How does a small helical protein cover a patch of leucine, isoleucine and tryptophan while also satisfying the aspartates and serines beside it? That was the problem posed to a 73-residue minibinder by amidase effector protein 4 of the type VI secretion system, from Pseudomonadota.

The target sequence was: MAAALRSSWGTRDFGWSGTGSAPKAASGVQGIICFMNIPGFGGQGHIDLWDKDHAIGSAYWNAGTIWLWRLS

The binder started as: SDSDDASALDLFRALVALAIAANRDDLEKAKKFVKDLIRKLERNPGFSPEEVAEGKRWAYRAAREHGVDLPES

Structure prediction before any mutation:
Amino acid sequence: MAAALRSSWGTRDFGWSGTGSAPKAASGVQGIICFMNIPGFGGQGHIDLWDKDHAIGSAYWNAGTIWLWRLS
Amino acid sequence: SDSDDASALDLFRALVALAIAANRDDLEKAKKFVKDLIRKLERNPGFSPEEVAEGKRWAYRAAREHGVDLPES
Repeated sequence: MAAALRSSWGTRDFGWSGTGSAPKAASGVQGIICFMNIPGFGGQGHIDLWDKDHAIGSAYWNAGTIWLWRLS
Repeated sequence: SDSDDASALDLFRALVALAIAANRDDLEKAKKFVKDLIRKLERNPGFSPEEVAEGKRWAYRAAREHGVDLPES
């Protein structure tokens, strides 16, 4: 997942280490969000769409690494 | 050799499907997300022209099958 993201979608616009909640910087952004190193996922990440204040699918704010790319 | 990971194009297709499925009650939002995803695909040098063409064909087909009217451009 991570290698495909880096090679295909370029440098992320935002990056964080998960602390249990959505960072304020994500507020108002519409984008592609990726949660990596999620406890219990066995190395598999989760990719989703972020719509200003929520993931339209699922969010994993306990992930070790979280990337966000703006769509607009 | 341990490349069981989803391809970049697989990830694109998953995001298009999610935009449509999660927004079935708001087709304008689904349309906006799919349009923006296609633009991201087209503008990213990490995708070959063949991958871009395939991803777009898939996205337009998926949108049509679910009533999401995408402009041709």

Every structure and every effect on binding here was computed, not measured. Replacements were always in the binder, and each mutant was made from the best design so far, the working design.

The first mutant changed F to H at position 12, A to E at 19 and A to S at 22, all in helix 1. F12 had rested on target W9, A19 had grazed target L49 and I56, and A22 had met I56. The prediction flagged a large affinity loss. No reliable pose emerged; perhaps polar groups suited this greasy surface poorly.

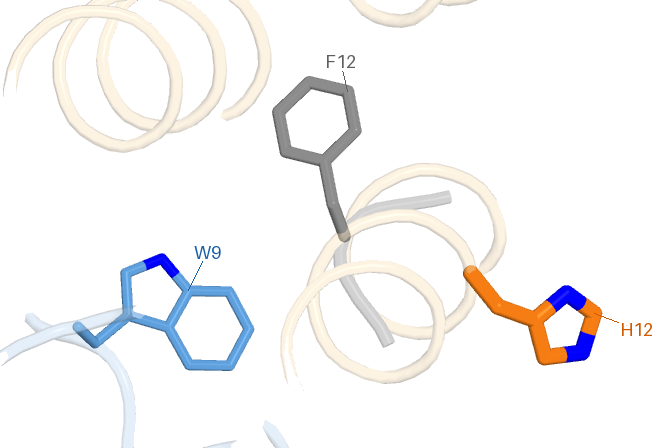
F to H at 12, overlaid on the earlier pose, with the old side chain gray, the new orange and target W9 blue. Only one of the repeated predictions is pictured each time, with dashes for its possible hydrogen bonds; the discussion ignores those that don't recur across predictions.

Next came D to Q at 5, N to H at 23 and N to D at 44. D5 and N44 had hydrogen-bonded to the target backbone at M1 and S8, while N23 skimmed target I56. With these in place, the binder roughly matched the working design in predicted affinity, and they were dropped. Both bonds disappeared, possibly offset by H23 settling against I56.

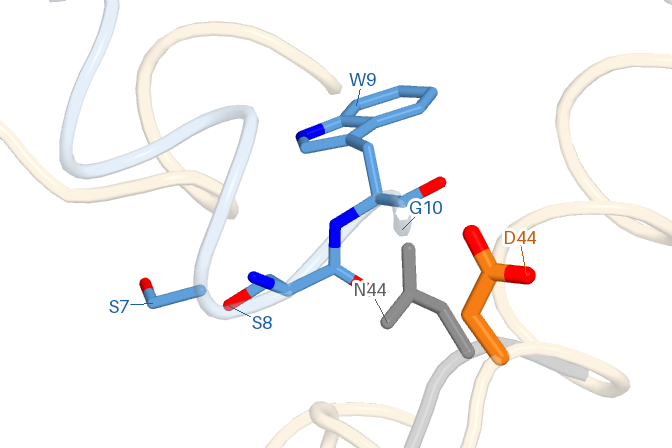
N to D at 44, beside target S8 and W9.

Another mutant changed L to A at 11, F to W at 33 and L to M at 41. L11 had touched target L5 and I47; F33, in helix 2, had covered target L49, D51 and L71; L41 had no steady partner. Predicted affinity stood above that of the working design, and all three were kept. W33 additionally reached target Q30 and I56, while A11 drew back. The broader indole plausibly helped, though it was not tested alone.

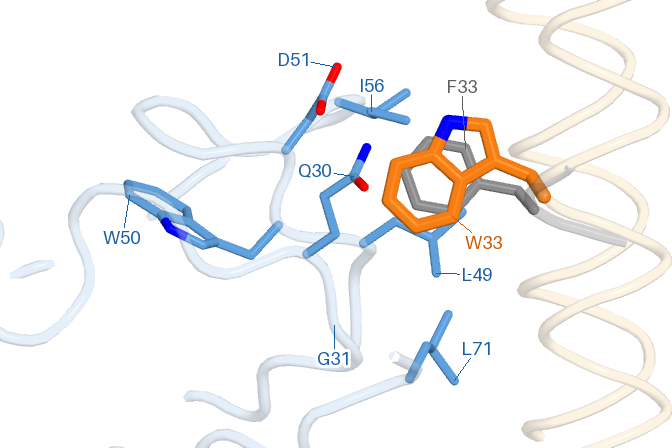
F to W at 33, among target Q30, L49, D51, I56 and L71.

Then came L to F at 15, where leucine had nestled against target strand residues I32, I47, D48 and L49. This mutant was predicted to lose much affinity. The ring kept I32 but traded the others for target L5 and W9, suggesting that it did not fit the leucine's seat.

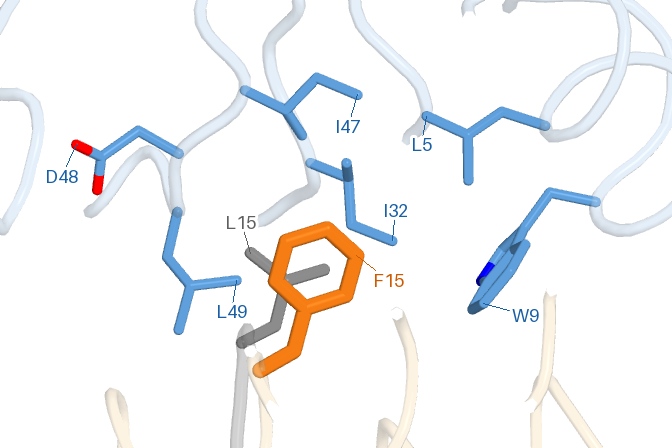
L to F at 15, among target L5, W9, I32, I47 and L49.

The next replacements were D to S at 5, L to K at 18 and N to S at 44. D5 now lacked a steady contact, L18 lay against target D48, L49 and I56, and N44 bonded to the target backbone at S8 and W9. The prediction flagged an affinity gain, making this the working design. K18 formed a salt bridge with D48 and still touched I56, while S44 stayed against W9. Lysine's greasy stem and charged tip may suit that mixed edge, though the credit could be shared.

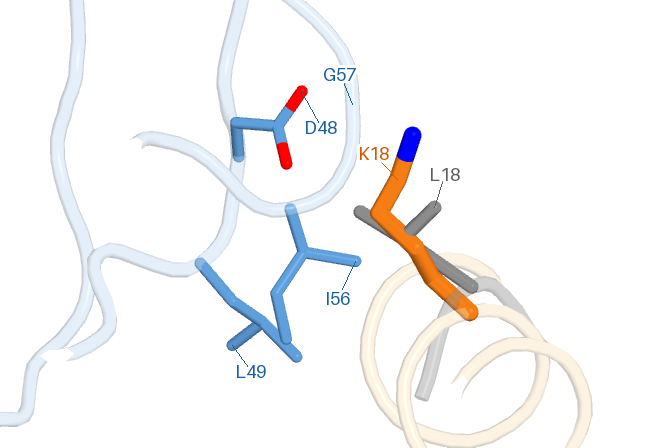
L to K at 18, beside target D48 and I56.

S to W at 7, A to L at 19 and K to R at 40 followed. S7 and A19 had brushed target M1 and L49, respectively; K40 had lain across target W9, W69 and L71. With these in place, the binder was predicted to underperform the working design badly. Yet W7 and L19 made fuller contact, and R40 added a salt bridge to target D13. The contacts did not explain the loss.

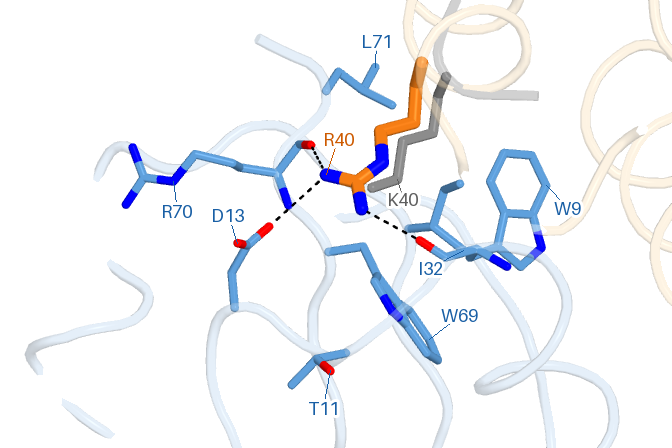
K to R at 40, among target W9, D13, W69 and L71.

Another mutant changed A to L at 22, S to I at 44 and F to Y at 47. A22 had grazed target I56, and both loop residues, S44 and F47, had touched target W9. Modelled affinity stood below that of the working design. Y47 hydrogen-bonded to W9, but the pose shifted and binder L15 lost target D48 and L49, which may have outweighed the new bond.

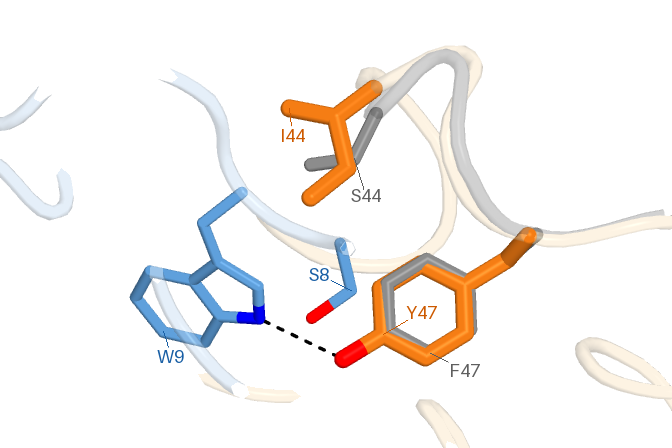
F to Y at 47 and S to I at 44 near target S8 and W9, with the old binder overlaid on the new pose.

L to F at 15 returned, alongside G to S at 46 and F to M at 47. L15 had sat on the target's strands, G46 had shared a backbone hydrogen bond with target S8, and F47 had touched target S8 and W9. This mutant lost predicted affinity heavily. M47 made no steady contact, and binder L37 lost target I32 and L49, perhaps displaced by the ring at 15.

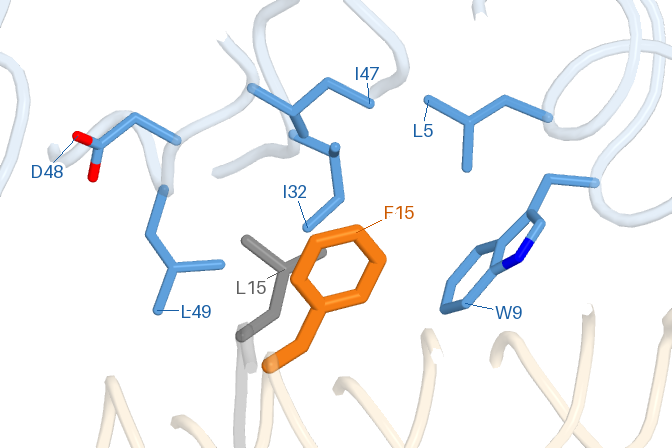
L to F at 15, with target W9, I32, I47 and L49.

Then came D to N at 36, P to G at 45 and F to H at 47. The originals had touched target L71, G10, and S8 with W9, respectively. The prediction flagged an affinity loss. H47 bonded to S8, but the G10 contact and binder G46's backbone bond vanished. Glycine may have loosened the loop.

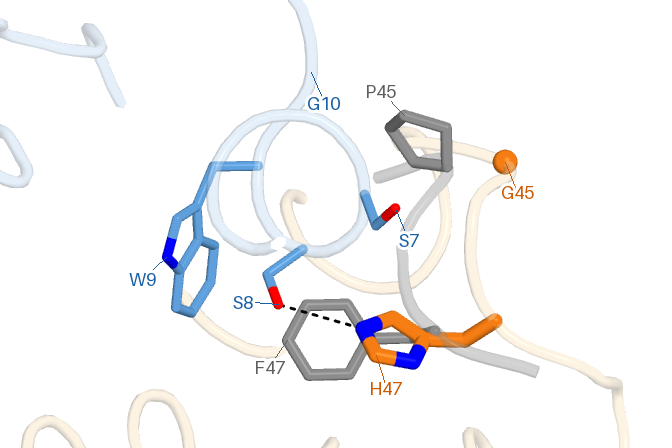
F to H at 47 and P to G at 45, beside target S8, W9 and G10.

F to L at 47 was tried alone, replacing the ring that touched target S8 and W9. With leucine in place, the binder about matched the working design in predicted affinity, and phenylalanine stayed. L47 only brushed S8, suggesting that the ring was dispensable.

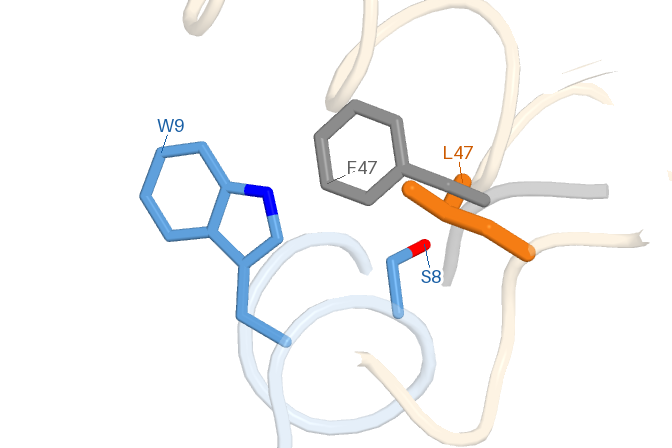
F to L at 47, beside target S8 and W9.

Next were D to M at 4, A to L at 8 and L to Y at 37. D4 and A8 had skimmed target S8, while L37 had met target I32, L49 and L71. Computed affinity stood far below that of the working design. Y37 exchanged L49 and L71 for target W9, and binder L15 lost I32, so crowding was a plausible cause.

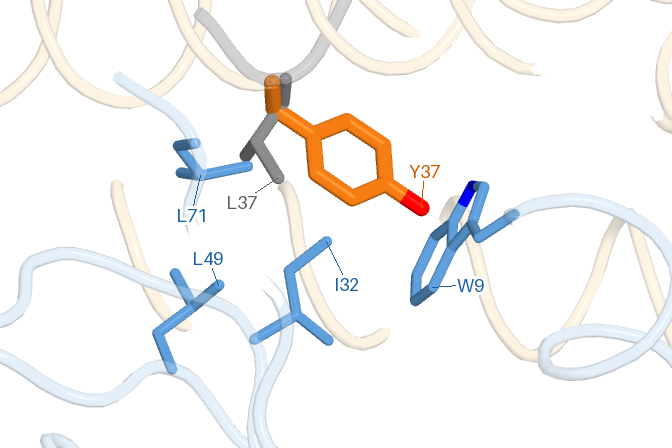
L to Y at 37, among target W9, I32, L49 and L71.

L to V at 15 shortened a side chain that touched target W9, I32, I47, D48 and L49. The mutant lost predicted affinity. Valine reached only I47 and L49, apparently too short to fill the space.

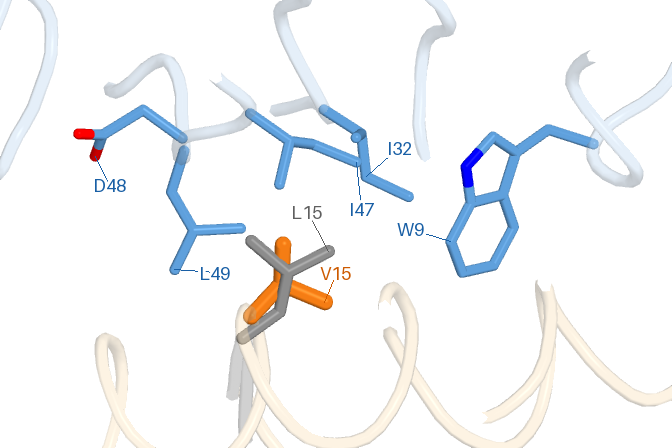
L to V at 15, among target W9, I32, I47, D48 and L49.

L to V at 70 altered a loop residue with no steady target partner. The prediction flagged an affinity gain, and the replacement was carried forward. V70 had no partner either, so the contacts offered no explanation.

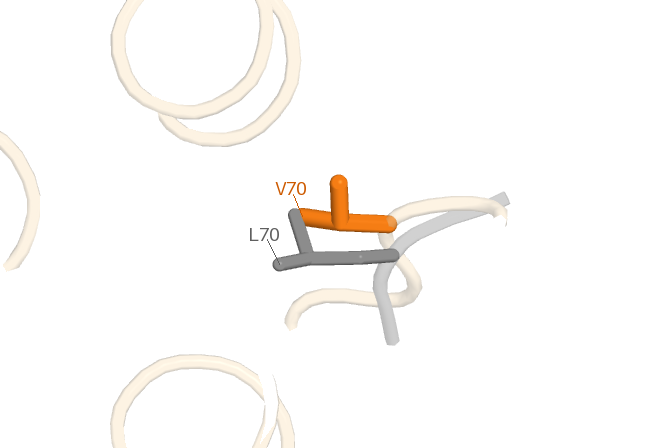
L to V at 70, with no target residue close enough to draw.

A to L at 8, K to T at 32 and K to Y at 40 came together. A8 had grazed target L5 and S8, K32 had brushed target Q30 and S72, and K40 had spanned target W9, W69 and L71. With these in place, the binder was predicted to underperform the working design. Y40 kept the lysine's partners and L8 made closer contact, while T32 disengaged. Removing two positive charges may have mattered, but the cause was unclear.

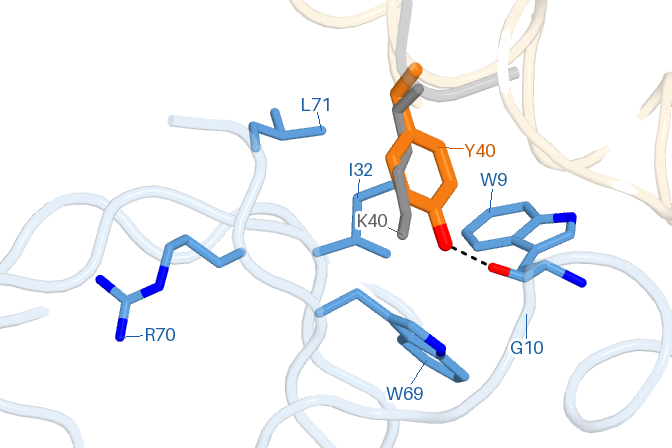
K to Y at 40, among target W9, I32, W69 and L71.

Another mutant changed S to M at 7, F to L at 47 and P to R at 49. S7 had skimmed target L5, F47 had touched target W9, and P49 had no steady partner. Predicted affinity stood above that of the working design, and all three were kept. M7 met target M1, and binder D4 gained hydrogen bonds to target S7 and S8. A closer fit along the target's helix may have helped, though no single replacement could be credited.

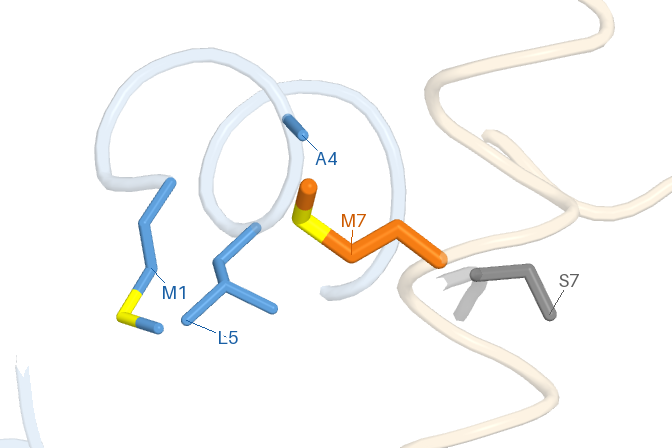
S to M at 7, beside target M1, A4 and L5.

Then came D to F at 4, A to T at 8 and K to Q at 32. D4 had bonded to target S7 and S8, A8 had touched target W9, and K32 had bonded to target Q30 and S72. This mutant lost much of its predicted affinity. F4 touched only target A4, T8 met S8, and Q32 made no steady contact. The missing hydrogen bonds probably contributed.

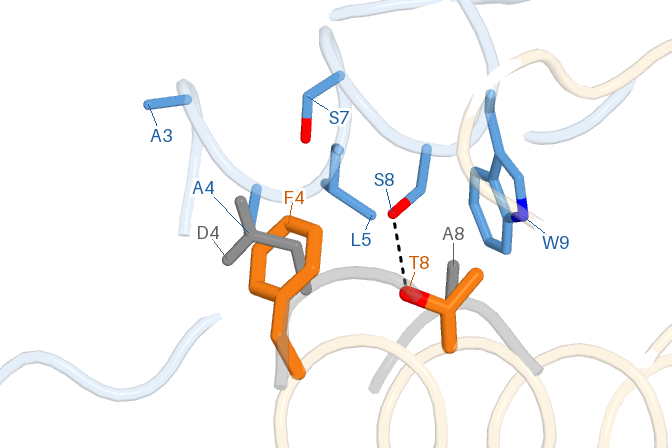
D to F at 4 and A to T at 8, beside target A4, S7, S8 and W9.

L to A at 15, K to V at 32 and P to L at 45 followed. L15 had sat on the target's strands, K32 had held target Q30 and S72, and P45 had touched target W9 and G10. The prediction flagged a large affinity loss. A15 merely grazed target L49, V32 disengaged and L45 only brushed target S8, so all three may have contributed.

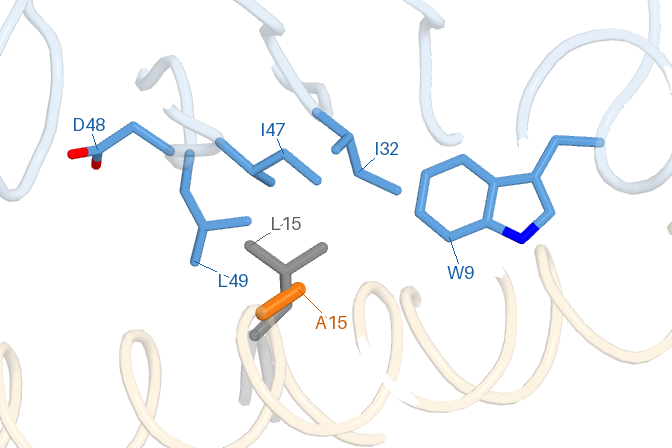
L to A at 15, among target I32, I47, D48 and L49.

The best design overall therefore carried S5, M7, A11, K18, W33, M41, S44, L47, R49 and V70, and was predicted to bind far better than the start, with a confidently modelled interface.

Its sequence was: SDSDSAMALDAFRALVAKAIAANRDDLEKAKKWVKDLIRKMERSPGLSREEVAEGKRWAYRAAREHGVDVPES

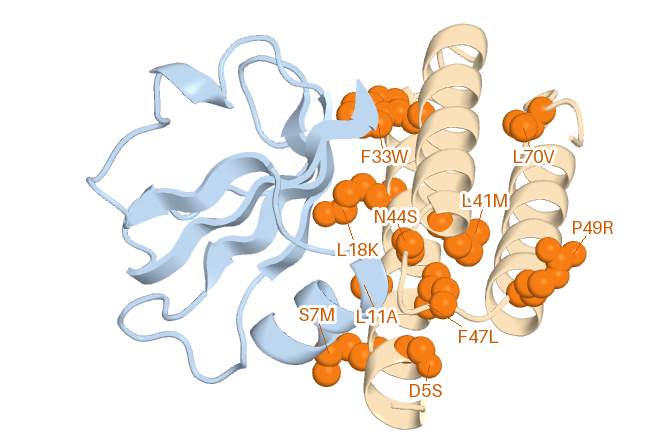
The final complex, with the target pale blue, the binder pale orange and side chains that differ from the start as orange spheres.

So what did this target want? The predictions favored a fitted hydrophobic center, with binder L15, W33 and L37 covering the target's strands around I32, L49 and L71. Leucine at 15 had the clearest support, since both a larger and a smaller side chain fared worse on their own.

Around that center, the favored design placed lysines at 18 and 29 against target D48 and D51, laid another at 40 along target W9, and made hydrogen bonds through binder D4, K32 and the G46 backbone. Most of those preferences rested on grouped replacements or contacts alone. The predictions disfavored mutants that resized position 15, put an aromatic ring at 37, made positions 12, 19 and 22 polar together, or stripped hydrogen bonds from the rim.